Biochemist: The target is 2-amino-4-hydroxy-6-hydroxymethyldihydropteridine pyrophosphokinase from Treponema.

Target sequence: MNFVILGVGSNRSWQGNDKLKLLRLAFDKLGALLSELKCSSVYRTKPMYVEDQDDFYNMAVCGYAEDDVSPFDLLKSVNKIEAELGRNRKKEIRNGPRSIDIDIEIFSDRQINTKELQIPHPRIKERAFVLVPALEILGQSADSKIRQTFAEYLLAIDSSGVQKVCDSKDFINIEV

Starting binder: MRYDLEKLDPEELDVVPREEIARLARQLLAAQDEGGEAGEREVERLKGEAAEFRREHRAARRRFQ

Folding the sequences together gives this model.
Amino acid sequence: MNFVILGVGSNRSWQGNDKLKLLRLAFDKLGALLSELKCSSVYRTKPMYVEDQDDFYNMAVCGYAEDDVSPFDLLKSVNKIEAELGRNRKKEIRNGPRSIDIDIEIFSDRQINTKELQIPHPRIKERAFVLVPALEILGQSADSKIRQTFAEYLLAIDSSGVQKVCDSKDFINIEV
Amino acid sequence: MRYDLEKLDPEELDVVPREEIARLARQLLAAQDEGGEAGEREVERLKGEAAEFRREHRAARRRFQ
Repeated sequence: MNFVILGVGSNRSWQGNDKLKLLRLAFDKLGALLSELKCSSVYRTKPMYVEDQDDFYNMAVCGYAEDDVSPFDLLKSVNKIEAELGRNRKKEIRNGPRSIDIDIEIFSDRQINTKELQIPHPRIKERAFVLVPALEILGQSADSKIRQTFAEYLLAIDSSGVQKVCDSKDFINIEV
Repeated sequence: MRYDLEKLDPEELDVVPREEIARLARQLLAAQDEGGEAGEREVERLKGEAAEFRREHRAARRRFQ
């Protein structure tokens, strides 16, 4: 079994589902890919200067992938979930809002740096919206070096713009 | 301190001493493991301490000549 952390984000409603509902639907679909699924709280990242964009909602999801599932197999599966939840319906929107994003942040102790997959993400140490929820779900069962590294990354940056908006206990109870 | 930080090569910027951040990170993780309201308050205090350290480091860096 390989321990996996996914970053999941949304900044746009889609087909009548608001951002929280989209994250909750993604969480359900991820249960088919990972065992012992857990989630962080949901966090909002305030936009700095763009008032006509919605805030991003971000969370972390963790669980275990079977030994025969490669990081690229998992990537293919999460891309399918993104498509099912409205990603890529308008390909000309490059920096626009997205119904859902699912990124692989950790896959066991693997380091991958290809055009289609980068684990860990090369800019993870700059991304409070990844680090805050990831630190929340990293427990006693996680590698203590990963926890220390992520905590060091977080303390080296300004994370004041990342605000909890839905506790994990409330999130898990959202009707799907 | 009489260092002229504004004359530093851009590749020498804003490096927060690793030992200080590592120490604060260990404290943050210990507070997170303690949990409860006291643990949560300590995590927020440590984030604030790190932020103050970053501000002081940046201010010292800009002051020179």

Structural biologist: Every structure and outcome here is computed, so statements about binding describe a predicted interface that no experiment has tested.

Biochemist: The first candidate carries L29P and R54S. How does it fare?

Structural biologist: Predicted binding is much weaker. In the binder's first helix, L29 lies against target R147, Q148 and A151, whereas proline reaches only R147. In the second helix, R54 hydrogen-bonds to the backbone of target L155 and I157, while serine makes no lasting contact. The binder shifts, perhaps through both lost contacts and a proline-distorted helix.

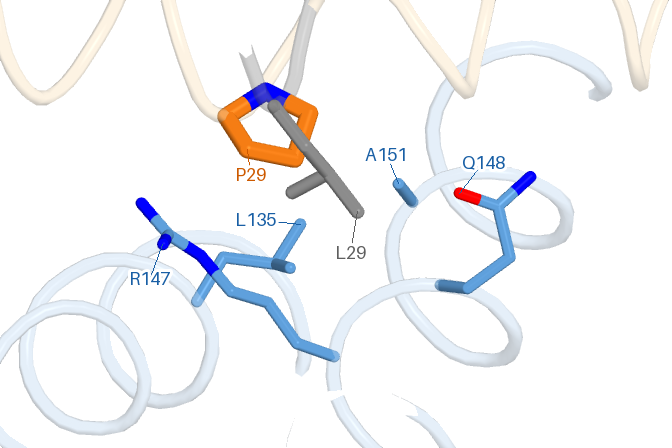
L29P near target L135, R147, Q148 and A151, with the old side chain gray, the new one orange and target residues blue. In every panel, a dashed line is a polar contact in that particular model; the description keeps to bonds found in a majority of the models.

Biochemist: What about E6Q with R62A?

Structural biologist: The pair is predicted to stabilize the complex. Neither position, one in a loop and one in the second helix, keeps contact with the target before or after. Binder A22 now meets target E152, and binder D33 meets target Q140, so the benefit may be indirect. Both mutations carry forward into the working design.

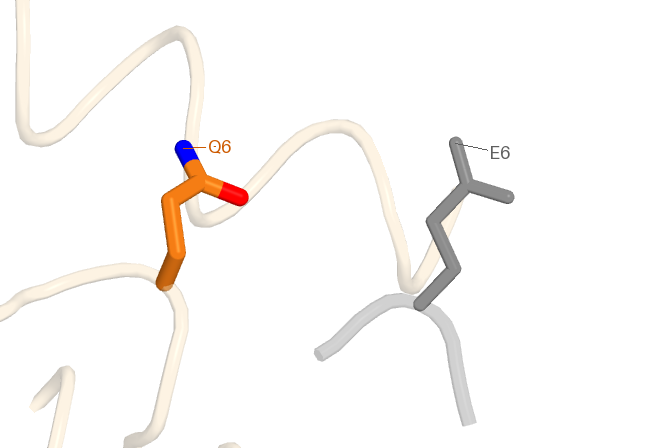
E6Q, with the old binder laid onto the new pose and no target residue close enough to draw.

Biochemist: Next come A25L and R54L.

Structural biologist: They are predicted to destabilize the complex severely, leaving no reliable pose. A25, in the first helix, sits against target A151 and E152, where leucine may be too bulky. Leucine at 54 also lacks arginine's side-chain hydrogen-bond donors. Either could be responsible.

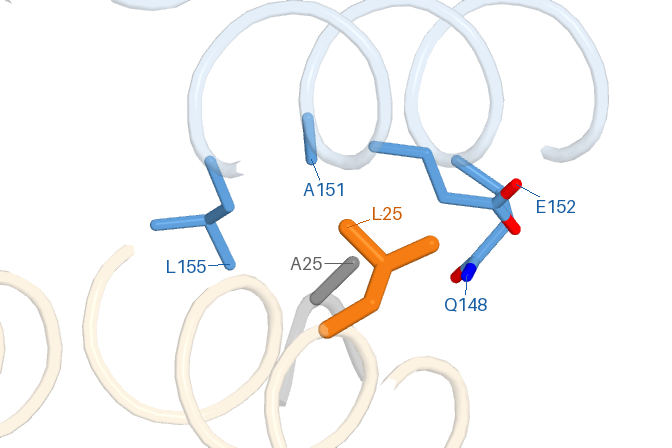
A25L laid onto the earlier pose, beside target Q148, A151, E152 and L155.

Biochemist: And K47F with E49A?

Structural biologist: Predicted binding is essentially unchanged. Both sit in the second helix. K47 only grazes the target, and phenylalanine settles against target L154 and L155, while position 49 stays out of contact. Binder D33 loses target Q140. Added hydrophobic contact brings no net gain here, so the working design stays.

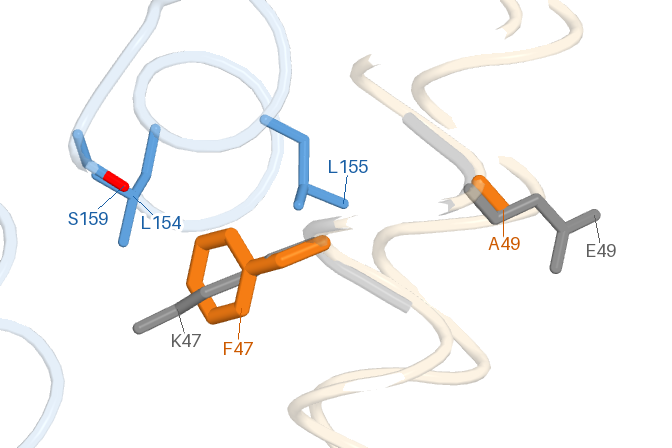
K47F and E49A, with target L154, L155 and S159.

Biochemist: What happens with L28P and D33L?

Structural biologist: Predicted binding is far weaker, and the binder has no dependable placement. L28 normally rests on target L155, and D33 forms a salt bridge with target R147. Proline probably disrupts the first helix, which carries both, and leucine cannot pair with a positive charge.

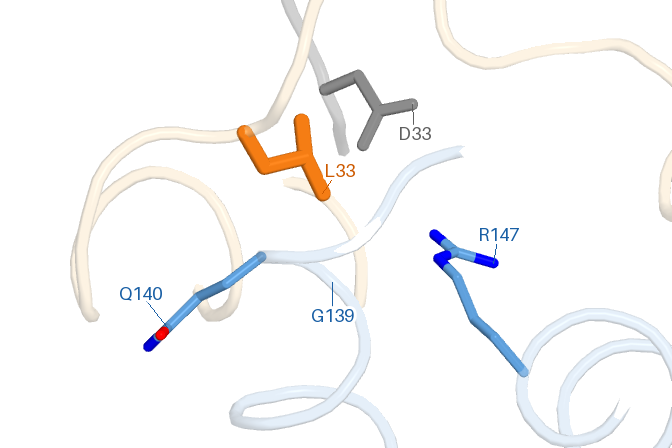
D33L near target G139, Q140 and R147.

Biochemist: Suppose we take A22R and L29A.

Structural biologist: That combination is predicted to destabilize the complex. R22 forms a salt bridge with target E152, but alanine's backbone hydrogen bond to target Q148 is gone. A29 merely brushes target R147, and binder Q32 loses its hydrogen bond to that residue. The new charge pair apparently cannot make up for these losses.

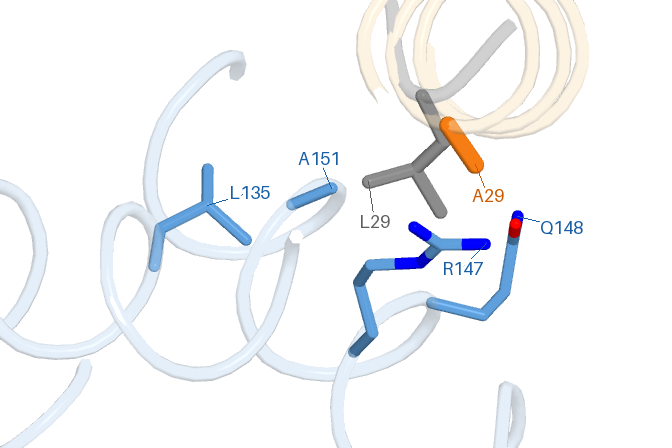
L29A beside target L135, R147, Q148 and A151.

Biochemist: How do L29F and K47R compare with the working design?

Structural biologist: Predicted binding is much weaker. F29 keeps leucine's partners and adds a backbone hydrogen bond to target R147, while R47 hydrogen-bonds to target S159. However, binder A22 loses target Q148 and E152, and binder A25 also loses E152. The larger ring may pry that stretch of helix away.

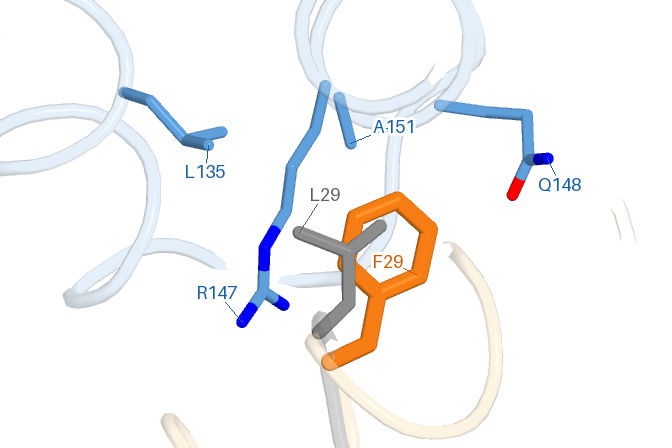
L29F among target L135, R147, Q148 and A151.

Biochemist: What do A25H and R26T do?

Structural biologist: They are predicted to destabilize the complex greatly, and no convincing pose emerges. Binder R26 has only a glancing contact with target Q148, so I suspect position 25 more. A histidine ring probably cannot fit where alanine meets target A151 and E152.

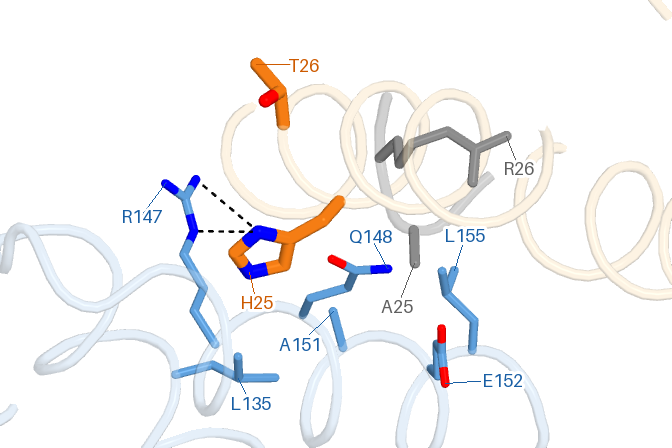
A25H and R26T, with target L135, R147, Q148, A151, E152 and L155.

Biochemist: And A25Q together with R54I?

Structural biologist: Predicted binding is far weaker, with no trustworthy pose. Glutamine is flexible but still much larger than A25. Isoleucine is hydrophobic, yet its side chain cannot replace the hydrogen bonds from R54 to the backbone of target L155 and I157. The effects cannot be separated.

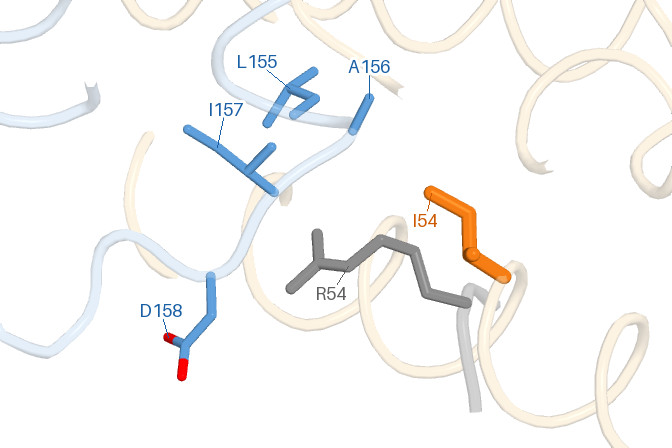
R54I laid onto the earlier pose, near target L155, A156, I157 and D158.

Biochemist: Another candidate combines L29F and D33E.

Structural biologist: It is predicted to destabilize the complex sharply, and its placement is uncertain. Glutamate keeps the charge that pairs with target R147, but its extra length may spoil the geometry. Phenylalanine at 29 appears in both this and an earlier poor candidate, so the ring alone might be enough.

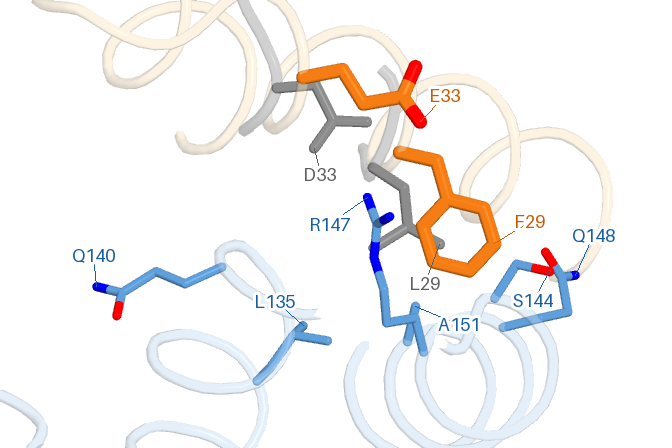
L29F and D33E, with target L135, Q140, S144, R147, Q148 and A151.

Biochemist: What about L29W with D33S?

Structural biologist: Predicted binding is much weaker, without a credible pose. Tryptophan puts still more bulk where leucine fits against target R147, Q148 and A151, and serine removes the charge facing R147. Crowding and the missing salt bridge could both contribute.

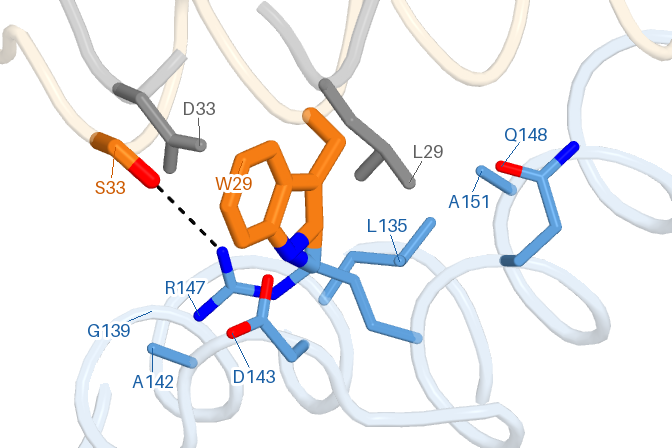
L29W and D33S, with target L135, G139, A142, D143, R147, Q148 and A151.

Biochemist: Now consider L24P and Q32D.

Structural biologist: A large destabilization of the complex is predicted. P24 sits against target L155, which leucine only skims. D32 trades glutamine's hydrogen bonds, to target R147 and the L135 backbone, for a salt bridge with R147. Proline may strain the first helix, and a charge may be unwelcome beside hydrophobic L135.

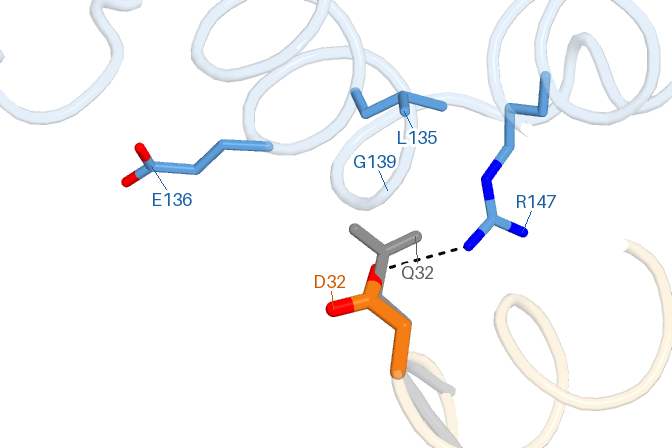
Q32D near target L135, E136, G139 and R147.

Biochemist: How does L24I with A25S turn out?

Structural biologist: Predicted binding is weaker. I24 makes fuller contact with target L155, and S25 keeps alanine's partners while hydrogen-bonding to target Q148. Yet binder A22 loses target Q148 and E152, and binder D33 loses target Q140. Even a hydroxyl may unsettle this close fit, though isoleucine could share the blame.

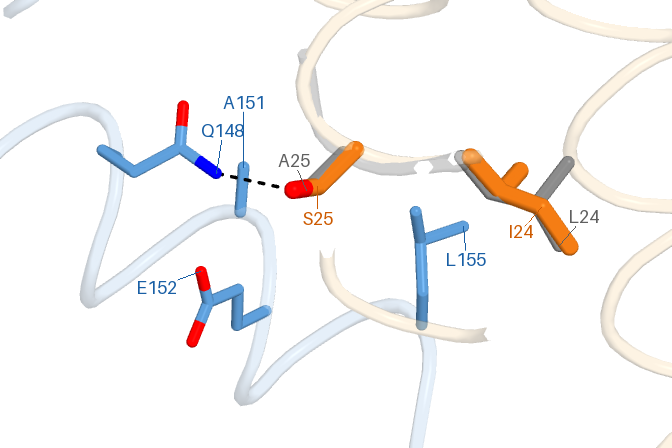
A25S and L24I beside target Q148, A151, E152 and L155.

Biochemist: And I21K with R26Q?

Structural biologist: These are predicted to destabilize the complex substantially. I21, in the first helix, touches target E152 and L155. Lysine keeps only E152, forming no salt bridge, and the binder moves. Position 26 just grazes target Q148 either way, so the lost hydrophobic contact seems the likelier cause.

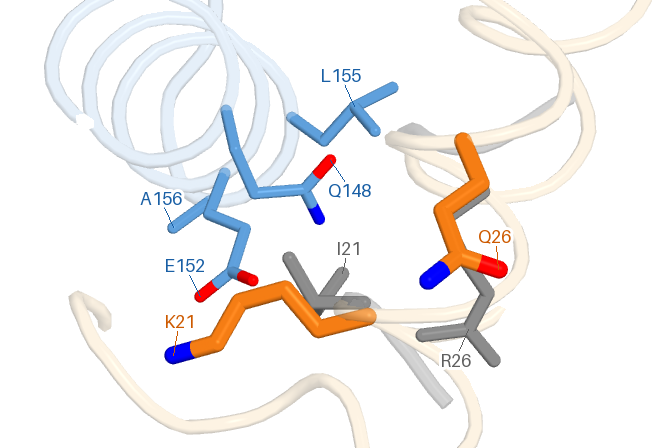
I21K and R26Q, with target Q148, E152, L155 and A156.

Biochemist: What comes of L46N and R54E?

Structural biologist: Predicted binding is far weaker, and the pose is unresolved. L46, in the second helix, is only marginally in contact with target L155. Glutamate at 54 probably matters more, since it presents a negative charge to a backbone that accepts hydrogen bonds from arginine.

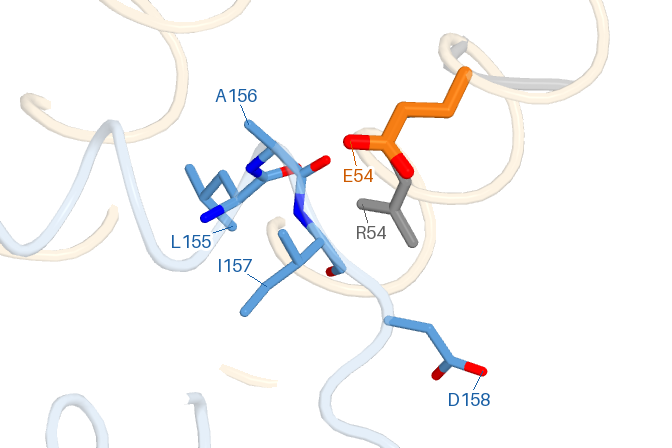
R54E laid onto the earlier pose, near target L155, A156, I157 and D158.

Biochemist: What about K47H and R54D?

Structural biologist: The complex is predicted to be strongly destabilized. H47 leans on target L154 and L155, much as phenylalanine does without net harm. D54 makes no persistent contact, and binder I21 loses target L155. That points toward the missing arginine, though it does not isolate it.

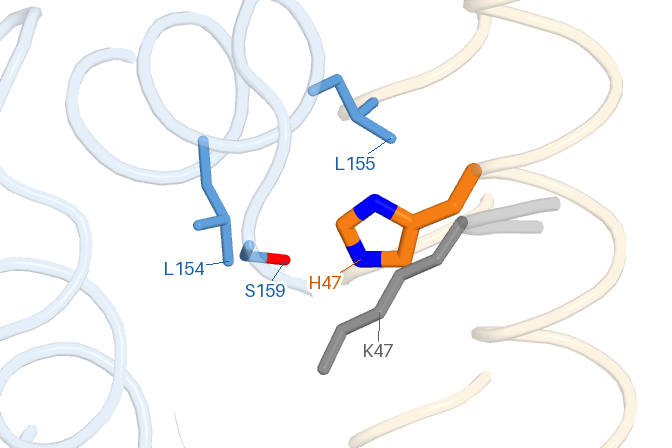
K47H beside target L154, L155 and S159.

Biochemist: And P17K with Q32M?

Structural biologist: Predicted binding is stronger. Methionine gives up glutamine's hydrogen bonds to target R147 and the L135 backbone, and nestles against L135 instead, a plausible hydrophobic match. Position 17 stays clear of the target, though replacing proline might affect the first helix. Neither mutation can take sole credit, and both join the working design.

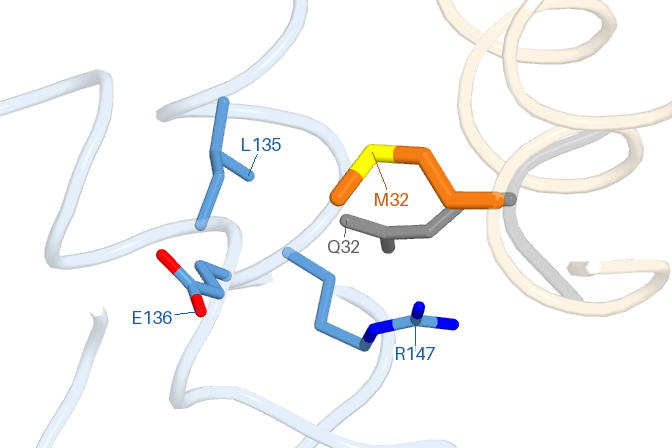
Q32M near target L135, E136 and R147.

Biochemist: Which design is best overall?

Structural biologist: The one carrying E6Q, P17K, Q32M and R62A. Its predicted binding is much stronger than the starting binder's, and its interface is modelled with confidence.

Final binder: MRYDLQKLDPEELDVVKREEIARLARQLLAAMDEGGEAGEREVERLKGEAAEFRREHRAARARFQ

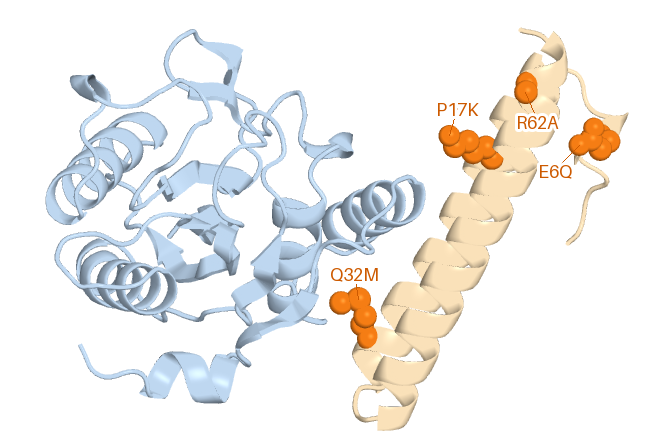
The whole final complex, with the target pale blue, the binder pale orange and side chains that differ from the start as orange spheres.

Biochemist: So what does this target want from a binder?

Structural biologist: The predictions favor a first helix that lies closely along the target's helical surface. Binder I21 and L28 supply hydrophobic contact with target L155. A22 hydrogen-bonds through its backbone to target Q148, and A25 stays small against target A151 and E152. Position 29 suits a medium aliphatic side chain, leucine, against target R147, Q148 and A151. Toward the helix's end, M32 covers target L135, and the short, acidic D33 pairs with target R147.

On the second helix, the predictions favor keeping A50 against target L155, and R54 as a long hydrogen-bond donor to the backbone of target L155 and I157. Position 47 appears more tolerant.

Biochemist: And what should we avoid?

Structural biologist: The predictions disfavor proline within the contacting stretch of the first helix, anything larger than alanine at 25, aromatic rings or alanine at 29, lysine at 21, and replacing D33 or R54. Because the mutations come in pairs, these are inferences, best supported where a pattern recurs. They also caution against chasing a new salt bridge or hydrogen bond at the expense of the existing fit.